Q: The target is a YgjP-like metallopeptidase domain-containing protein from the Parcubacteria group.

Target sequence: MHLGRRNRKQYLRVRENARALIRARIEHFNAVYGFRVGKVFIKNHKSHWGSCSEKGNLNFNYKLVFLPAEIADYIIVHELCHLAEFNHSSRFWSLVERATPHHKTFRKQLRLIEQKR

Starting minibinder: MTQEEIIERLVAMAADPENYRFRDRALNLANRLAILGDEDSPEQQALLERLVEETDPEAKEELFDELFRRLEERYGDDPDYRAMAELYAGQ

Here is the predicted structure of the unmutated complex.
């Protein structure tokens, strides 16, 4: 059974622990990049692990923190790099590689996890 | 030490690169404590306080194992506890 909005009290508590972890990981990785990070929103969406808005706000699904740590970190770095490159250009992937040199492996593993859904 | 302080220390442990090995368990334990609330167990409290101060990885392993064993024994049938366990079982 997964946490949902019907277990609101549990969801809010778990979400705040996830927010604290994700903010700490953003700070850790952003030491490499020095980007201006807007607001960080933690949500419960079925279809997306994360996103980056044009205003520089980052969004993450709270379930991100239950993925294997290296995959969760890759997703965080991926969205962080969208602050500098909106498209998945070669420059974007060069930025991702600076913090996550094995990102191609993590992308494949993430696709396998998503197929089991 | 308060339970809220212990939870904050566990989340900090989960975020710490030097404790990457323990990230999932530290976050799991923090979330279980947050859901189950404060507990009148001096033995559990002592183990938690020792865990958040422990620097030896092998001692941390043993403390995590003992804490999860105690939680399972006490709360194994609790619906809120089971909901958290299922999130991690999907890994």

All structures and binding effects here are computational predictions, with no experimental measurement behind them.

What comes of changing the binder's alanine 34 to isoleucine and tyrosine 88 to arginine? Ala34, in helix 2, rests against the target's Arg13, and Tyr88, in helix 5, against its Phe66.

A: A large predicted loss, so the starting design remains the reference. No reliable complex emerges. Crowding beside Arg13 or the loss of an aromatic partner for Phe66 could be responsible.

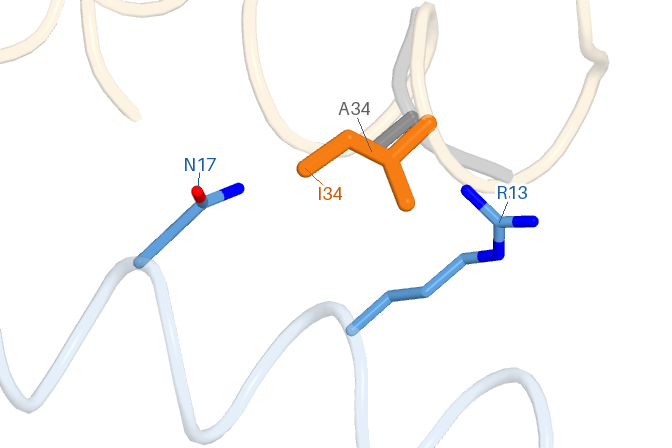
Alanine 34 to isoleucine, overlaid on the reference pose near the target's Arg13 and Asn17, with the old side chain gray, the new one orange and target residues blue. Throughout, dashed lines are the polar contacts of just the one model drawn; some don't hold up in repeat predictions, and the text doesn't count them.

Q: How about proline 17 to serine, alanine 34 to methionine and glutamate 86 to proline? Pro17, in a loop, touches the target's His28, Ala34 meets its Arg13, and Glu86 has no steady partner.

A: This design is a poorer predicted binder, and its placement is uncertain. Proline may disrupt helix 5, though the other mutations could also contribute.

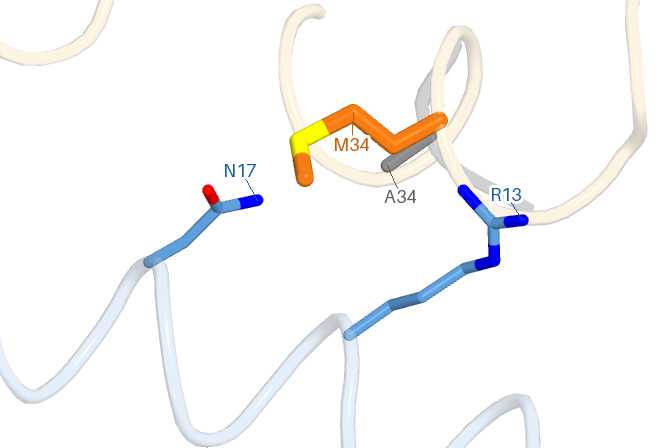
Alanine 34 to methionine, overlaid near the target's Arg13 and Asn17.

Q: Take leucine 87 to isoleucine and glutamine 91 to methionine. Both original residues touch the target's Phe66, and the terminal Gln91 also hydrogen-bonds to its backbone.

A: Predicted binding is about the same, and the reference stays. Ile87 touches the target's Met1 and Phe66, and Met91 its Phe66 and Leu67. The added nonpolar contact may offset the lost hydrogen bond.

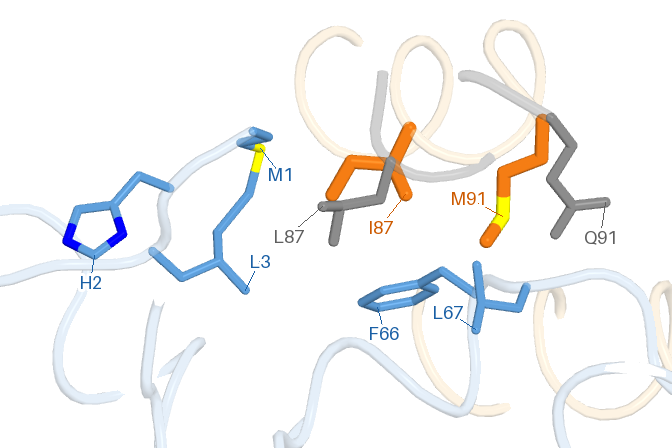
Leucine 87 to isoleucine and glutamine 91 to methionine, with the target's Met1, Phe66 and Leu67.

Q: And alanine 15 to tyrosine, isoleucine 35 to phenylalanine and tyrosine 88 to arginine? Ala15, in helix 1, makes a backbone hydrogen bond to the target's Arg25. Ile35 lies against the target's Gln10 and Val14, and Tyr88 against its Phe66.

A: The combination is predicted to weaken binding. There is no dependable pose, but the two new rings may be too bulky to sit against the target's helix.

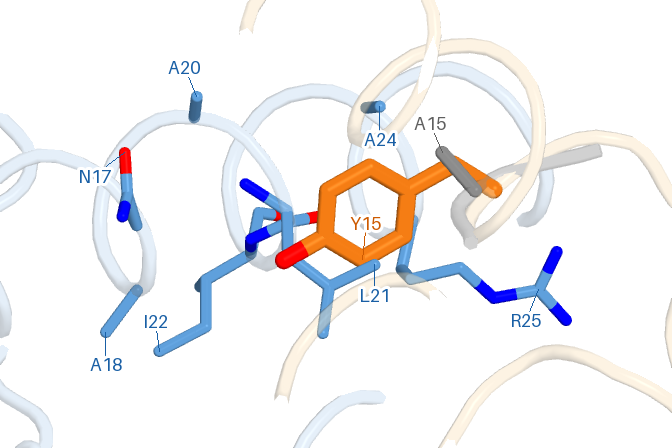
Alanine 15 to tyrosine, overlaid near the target's Leu21, Ala24 and Arg25.

Q: What if alanine 15 to tyrosine and isoleucine 35 to phenylalanine come with tyrosine 88 to phenylalanine, beside the target's Phe66?

A: The predicted loss is large, again without a settled pose. Keeping a ring at 88 does not rescue the design, which casts suspicion on the shared mutations.

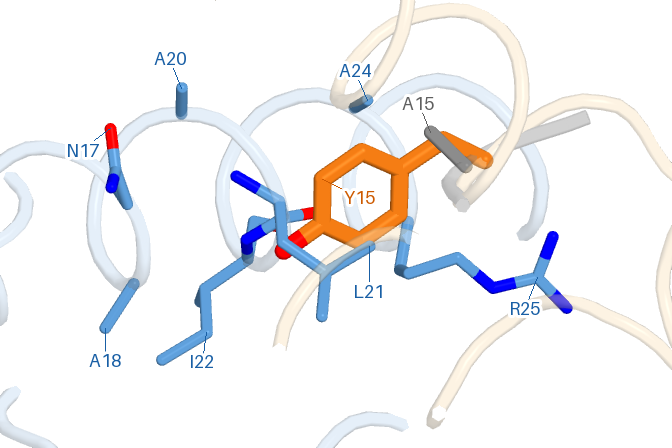
Alanine 15 to tyrosine, overlaid beside the target's Ala20, Leu21 and Arg25.

Q: Consider valine 11 to tyrosine, glutamate 86 to valine and leucine 87 to serine. Val11, in helix 1, meets the target's Asn17 and Ala20, Leu87 meets its Phe66, and Glu86 is unpartnered.

A: This is a much poorer predicted binder, with no trustworthy placement. Tyrosine may overfill the space at 11, though its effect is not isolated.

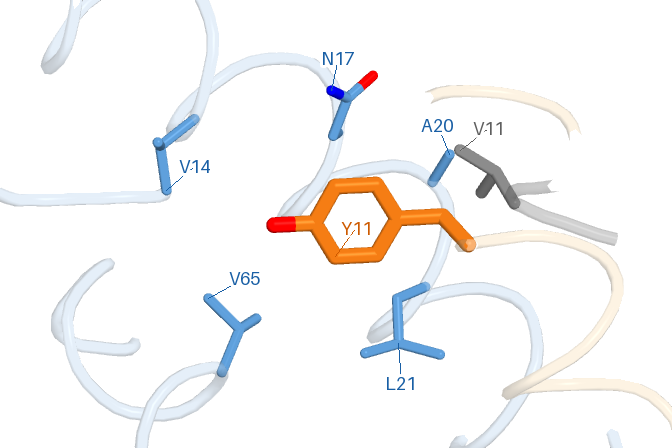
Valine 11 to tyrosine, with the target's Asn17, Ala20 and Leu21.

Q: What about valine 11 to isoleucine, at that same site, with aspartate 24 to asparagine? Asp24, in helix 2, only grazes the target's Leu67.

A: A predicted gain makes this the new reference. Ile11 keeps the contacts with Asn17 and Ala20, and Asn24 hydrogen-bonds to the Leu67 backbone. Isoleucine may fit more snugly, while asparagine can donate a hydrogen bond that charged aspartate cannot. Either could help.

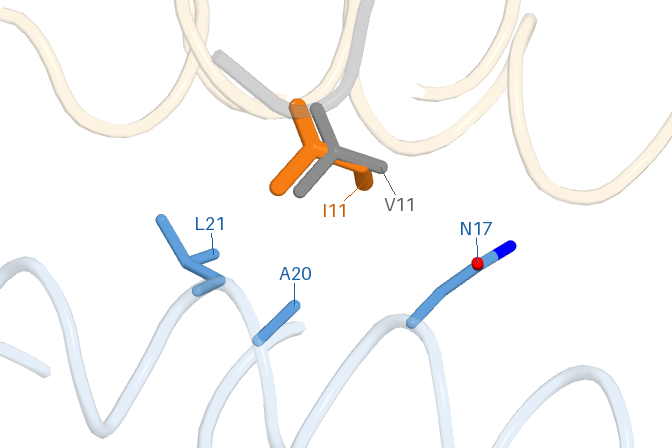
Valine 11 to isoleucine, with the target's Asn17, Ala20 and Leu21.

Q: Next come tyrosine 20 to arginine, isoleucine 35 to valine and leucine 87 to glutamate. In this reference, Tyr20 touches the target's Ala69 and Glu70, Ile35 its Gln10 and Val14, and Leu87 its Met1 and Phe66.

A: They are predicted to strengthen binding, and all are carried forward. Glu87 hydrogen-bonds to the target's Tyr62 and forms a salt bridge with its Lys63, while the binder's Asp80 pairs with the target's Arg6 instead of Gln10. These charge pairs may outweigh the drawbacks: Arg20 sits near the target's like-charged Arg25, Val35 retains only Gln10, and Asn24 loses its hydrogen bond.

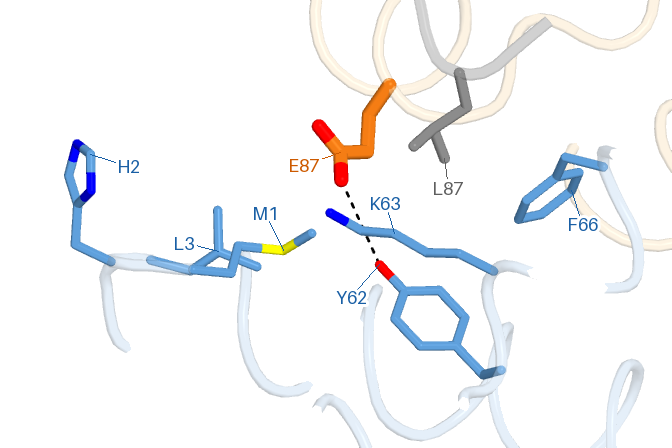
Leucine 87 to glutamate, with the target's Tyr62, Lys63 and Phe66.

Q: Suppose we add alanine 15 to glutamate, asparagine 28 to tyrosine and asparagine 31 to aspartate. Ala15 has its backbone bond to the target's Arg25, and Asn28 has no regular contact. Asn31 touches the target's Val14 and hydrogen-bonds to its Asn17.

A: Predicted binding weakens sharply, leaving no credible pose. One possible cost is burying a charge at 31, beside nonpolar Val14.

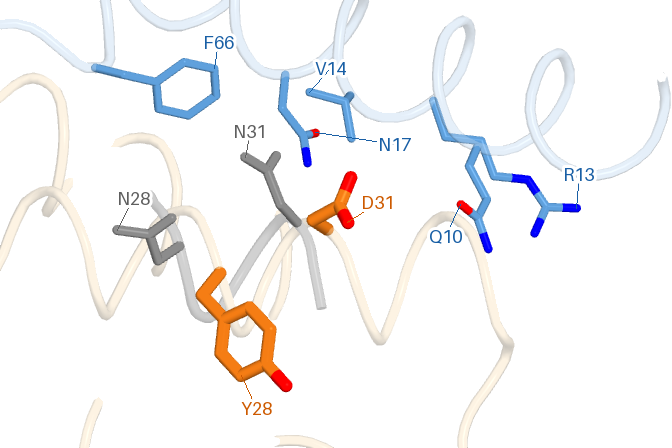
Asparagine 31 to aspartate and asparagine 28 to tyrosine, overlaid near the target's Arg13, Val14 and Asn17.

Q: And asparagine 31 to valine with aspartate 80 to tyrosine? They replace the partners of the target's Asn17 and Arg6, respectively.

A: The result is a large predicted loss and an unresolved complex. Valine's side chain cannot hydrogen-bond and tyrosine cannot make the salt bridge, so either may matter.

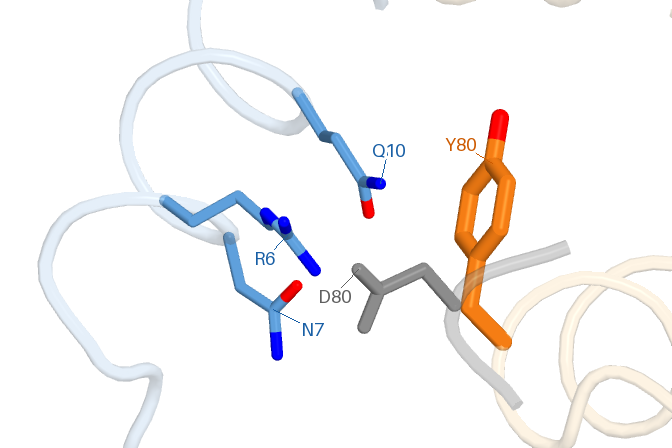
Aspartate 80 to tyrosine, overlaid near the target's Arg6, Asn7 and Gln10.

Q: How do isoleucine 11 to tyrosine, alanine 14 to threonine and glutamate 87 to glutamine fare? Ile11 contacts the target's Asn17, Ala20 and Leu21, Ala14 brushes its Leu21, and Glu87 pairs with its Tyr62 and Lys63.

A: They give a far poorer predicted binder that cannot be placed reliably. Glutamine gives up the charge pair, and tyrosine at 11 again accompanies a loss, consistent with limited room there.

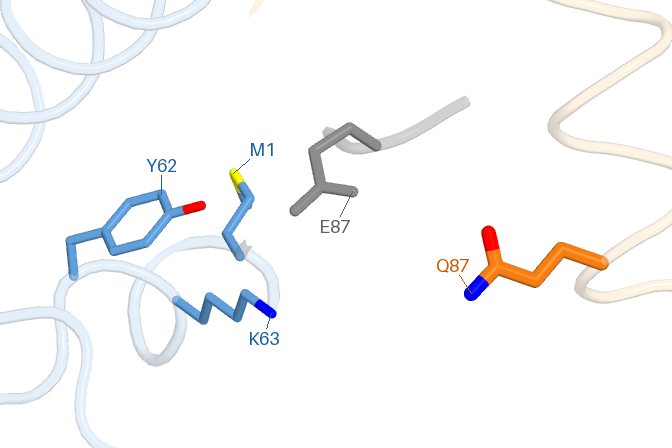
Glutamate 87 to glutamine, overlaid near the target's Met1, Tyr62 and Lys63.

Q: What of glutamine 3 to valine, leucine 27 to methionine and glutamate 87 to serine? Gln3 has no steady partner. Leu27, in helix 2, lies against the target's Leu21, Val65 and Phe66, and Glu87 bonds to its Tyr62 and Lys63.

A: This is a better predicted binder and becomes the reference. Met27 spans the target's Asn17, Leu21 and Val65, Ser87 touches its Phe66, and Val3 remains unpartnered. The binder's Val35 and Asp80 now hydrogen-bond to the target's Gln10, though its contacts from Pro17 to His28 and from Asn31 to Val14 lapse. Flexible methionine may let the helices settle better, and the Lys63 salt bridge appears dispensable.

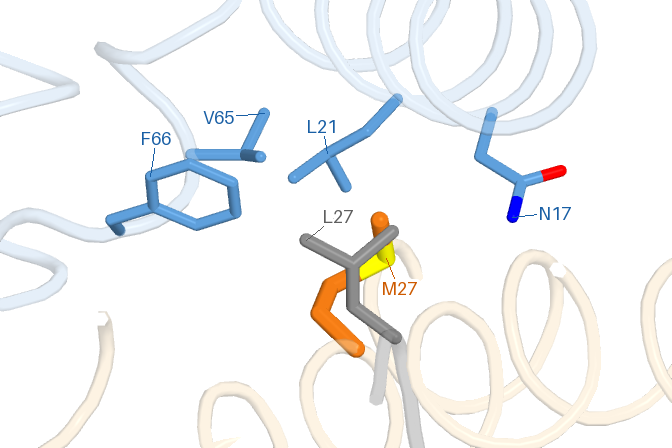
Leucine 27 to methionine, with the target's Asn17, Leu21, Val65 and Phe66.

Q: Now take arginine 23 to glutamine, aspartate 80 to alanine and serine 87 to glutamate. Arg23 forms a salt bridge with the target's Asp73 and touches its Ala69 and like-charged Arg25. Asp80 bonds to the target's Gln10, and Ser87 meets its Phe66.

A: A predicted loss follows. Gln23 keeps only Ala69, Ala80 scarcely reaches Gln10, and Glu87 touches Phe66 without regaining Lys63. Losing the salt bridge and hydrogen bond probably costs more than relieving the repulsion saves.

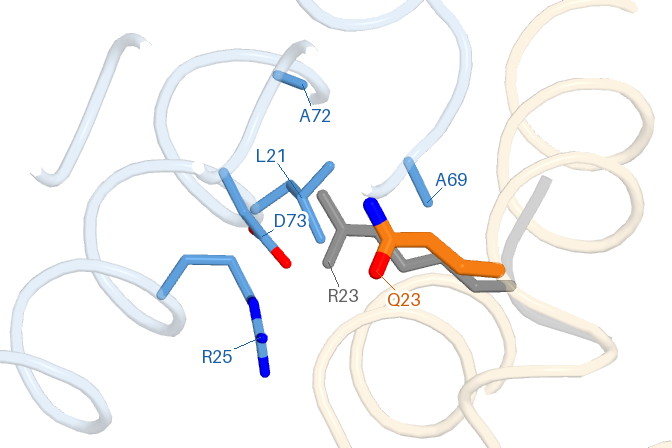
Arginine 23 to glutamine, with the target's Arg25, Ala69 and Asp73.

Q: What happens with valine 35 to phenylalanine and tyrosine 88 to glutamate? Val35 touches the target's Gln10 and bonds to it through the backbone, and Tyr88 leans on the target's Phe66.

A: The pair is predicted to weaken binding. Both new residues still touch those partners, but the hydrogen bonds from binder positions 35 and 80 to Gln10 disappear, despite new contacts elsewhere. The larger ring may displace Gln10, and glutamate is probably a poor match for Phe66.

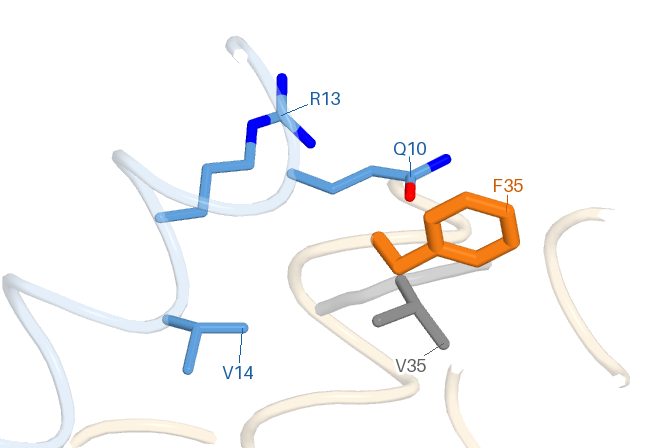
Valine 35 to phenylalanine, with the target's Gln10, Arg13 and Val14.

Q: And alanine 15 to tyrosine with methionine 27 to leucine? Ala15 now skims the target's Leu21, Ala24 and Arg25, while Met27 contacts its Asn17, Leu21 and Val65.

A: The predicted loss is large, with no firm pose. Earlier references accommodate Leu27, so crowding by Tyr15 is the likelier cause.

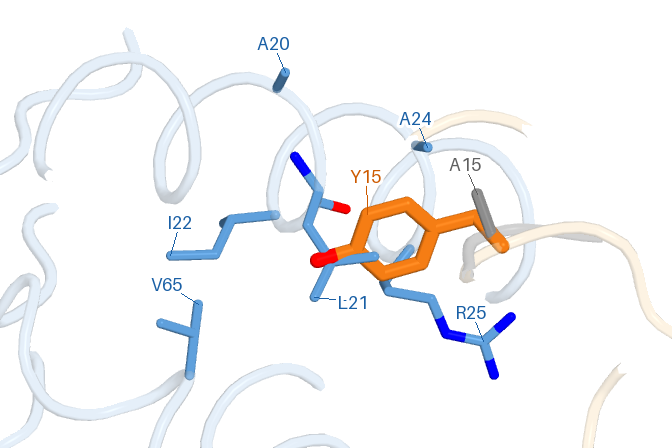
Alanine 15 to tyrosine, overlaid near the target's Leu21, Arg25 and Val65.

Q: How about alanine 34 to tyrosine and glycine 37 to glutamine? Ala34 makes a backbone hydrogen bond to the target's Arg13, which Gly37, in a loop, just brushes.

A: Predicted binding falls steeply, and the complex is uncertain. Both mutations add bulk near Arg13, where there may be little space.

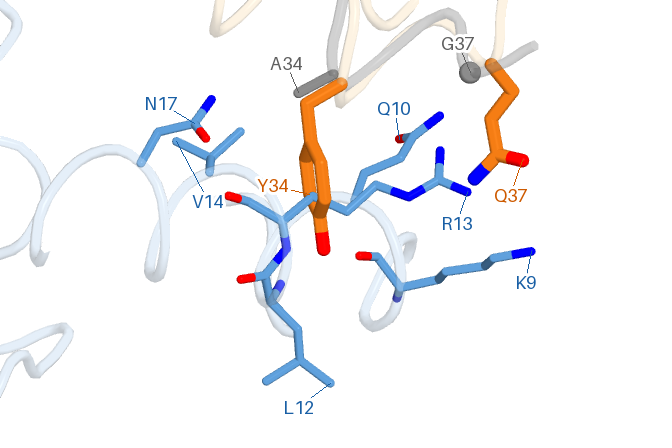
Alanine 34 to tyrosine and glycine 37 to glutamine, overlaid near the target's Gln10, Arg13 and Val14.

Q: Which design is best overall?

A: The one combining Val3, Ile11, Arg20, Asn24, Met27, Val35 and Ser87. It is a far better predicted binder than the start, with a confidently modelled interface.

Its sequence is: MTVEEIIERLIAMAADPENRRFRNRAMNLANRLAVLGDEDSPEQQALLERLVEETDPEAKEELFDELFRRLEERYGDDPDYRAMAESYAGQ

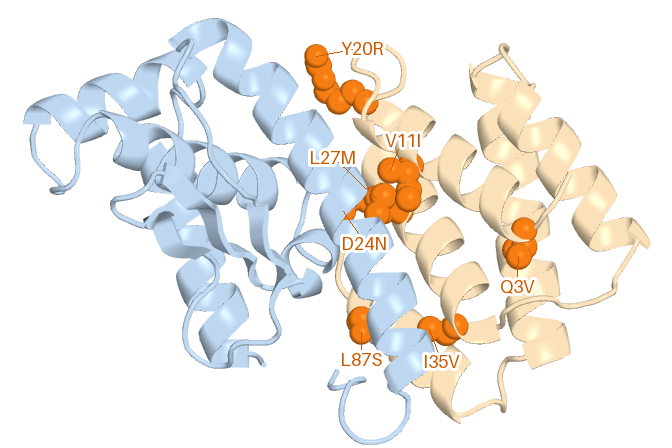
The final complex, with the target pale blue, the binder pale orange and side chains that differ from the start as orange spheres.

Q: What does this target want from a binder?

A: The predictions favor medium-sized nonpolar side chains at binder positions 11 and 27, with isoleucine and methionine covering the target's Asn17, Ala20, Leu21 and Val65. The binder's Met84 and Tyr88 gather around the target's Phe66, while the best choice at 87 seems to depend on context.

The favored polar links run from binder Arg23 to target Asp73, Asn31 to Asn17, Asp80 to Gln10, and Asn24 to the backbone of Leu67 and Ala69.

The predictions also favor keeping alanine at binder positions 15 and 34, and avoiding aromatic rings at 11 and 35 or a charge at 88. Since mutations come in groups, these preferences are inferred from recurring patterns and modelled contacts.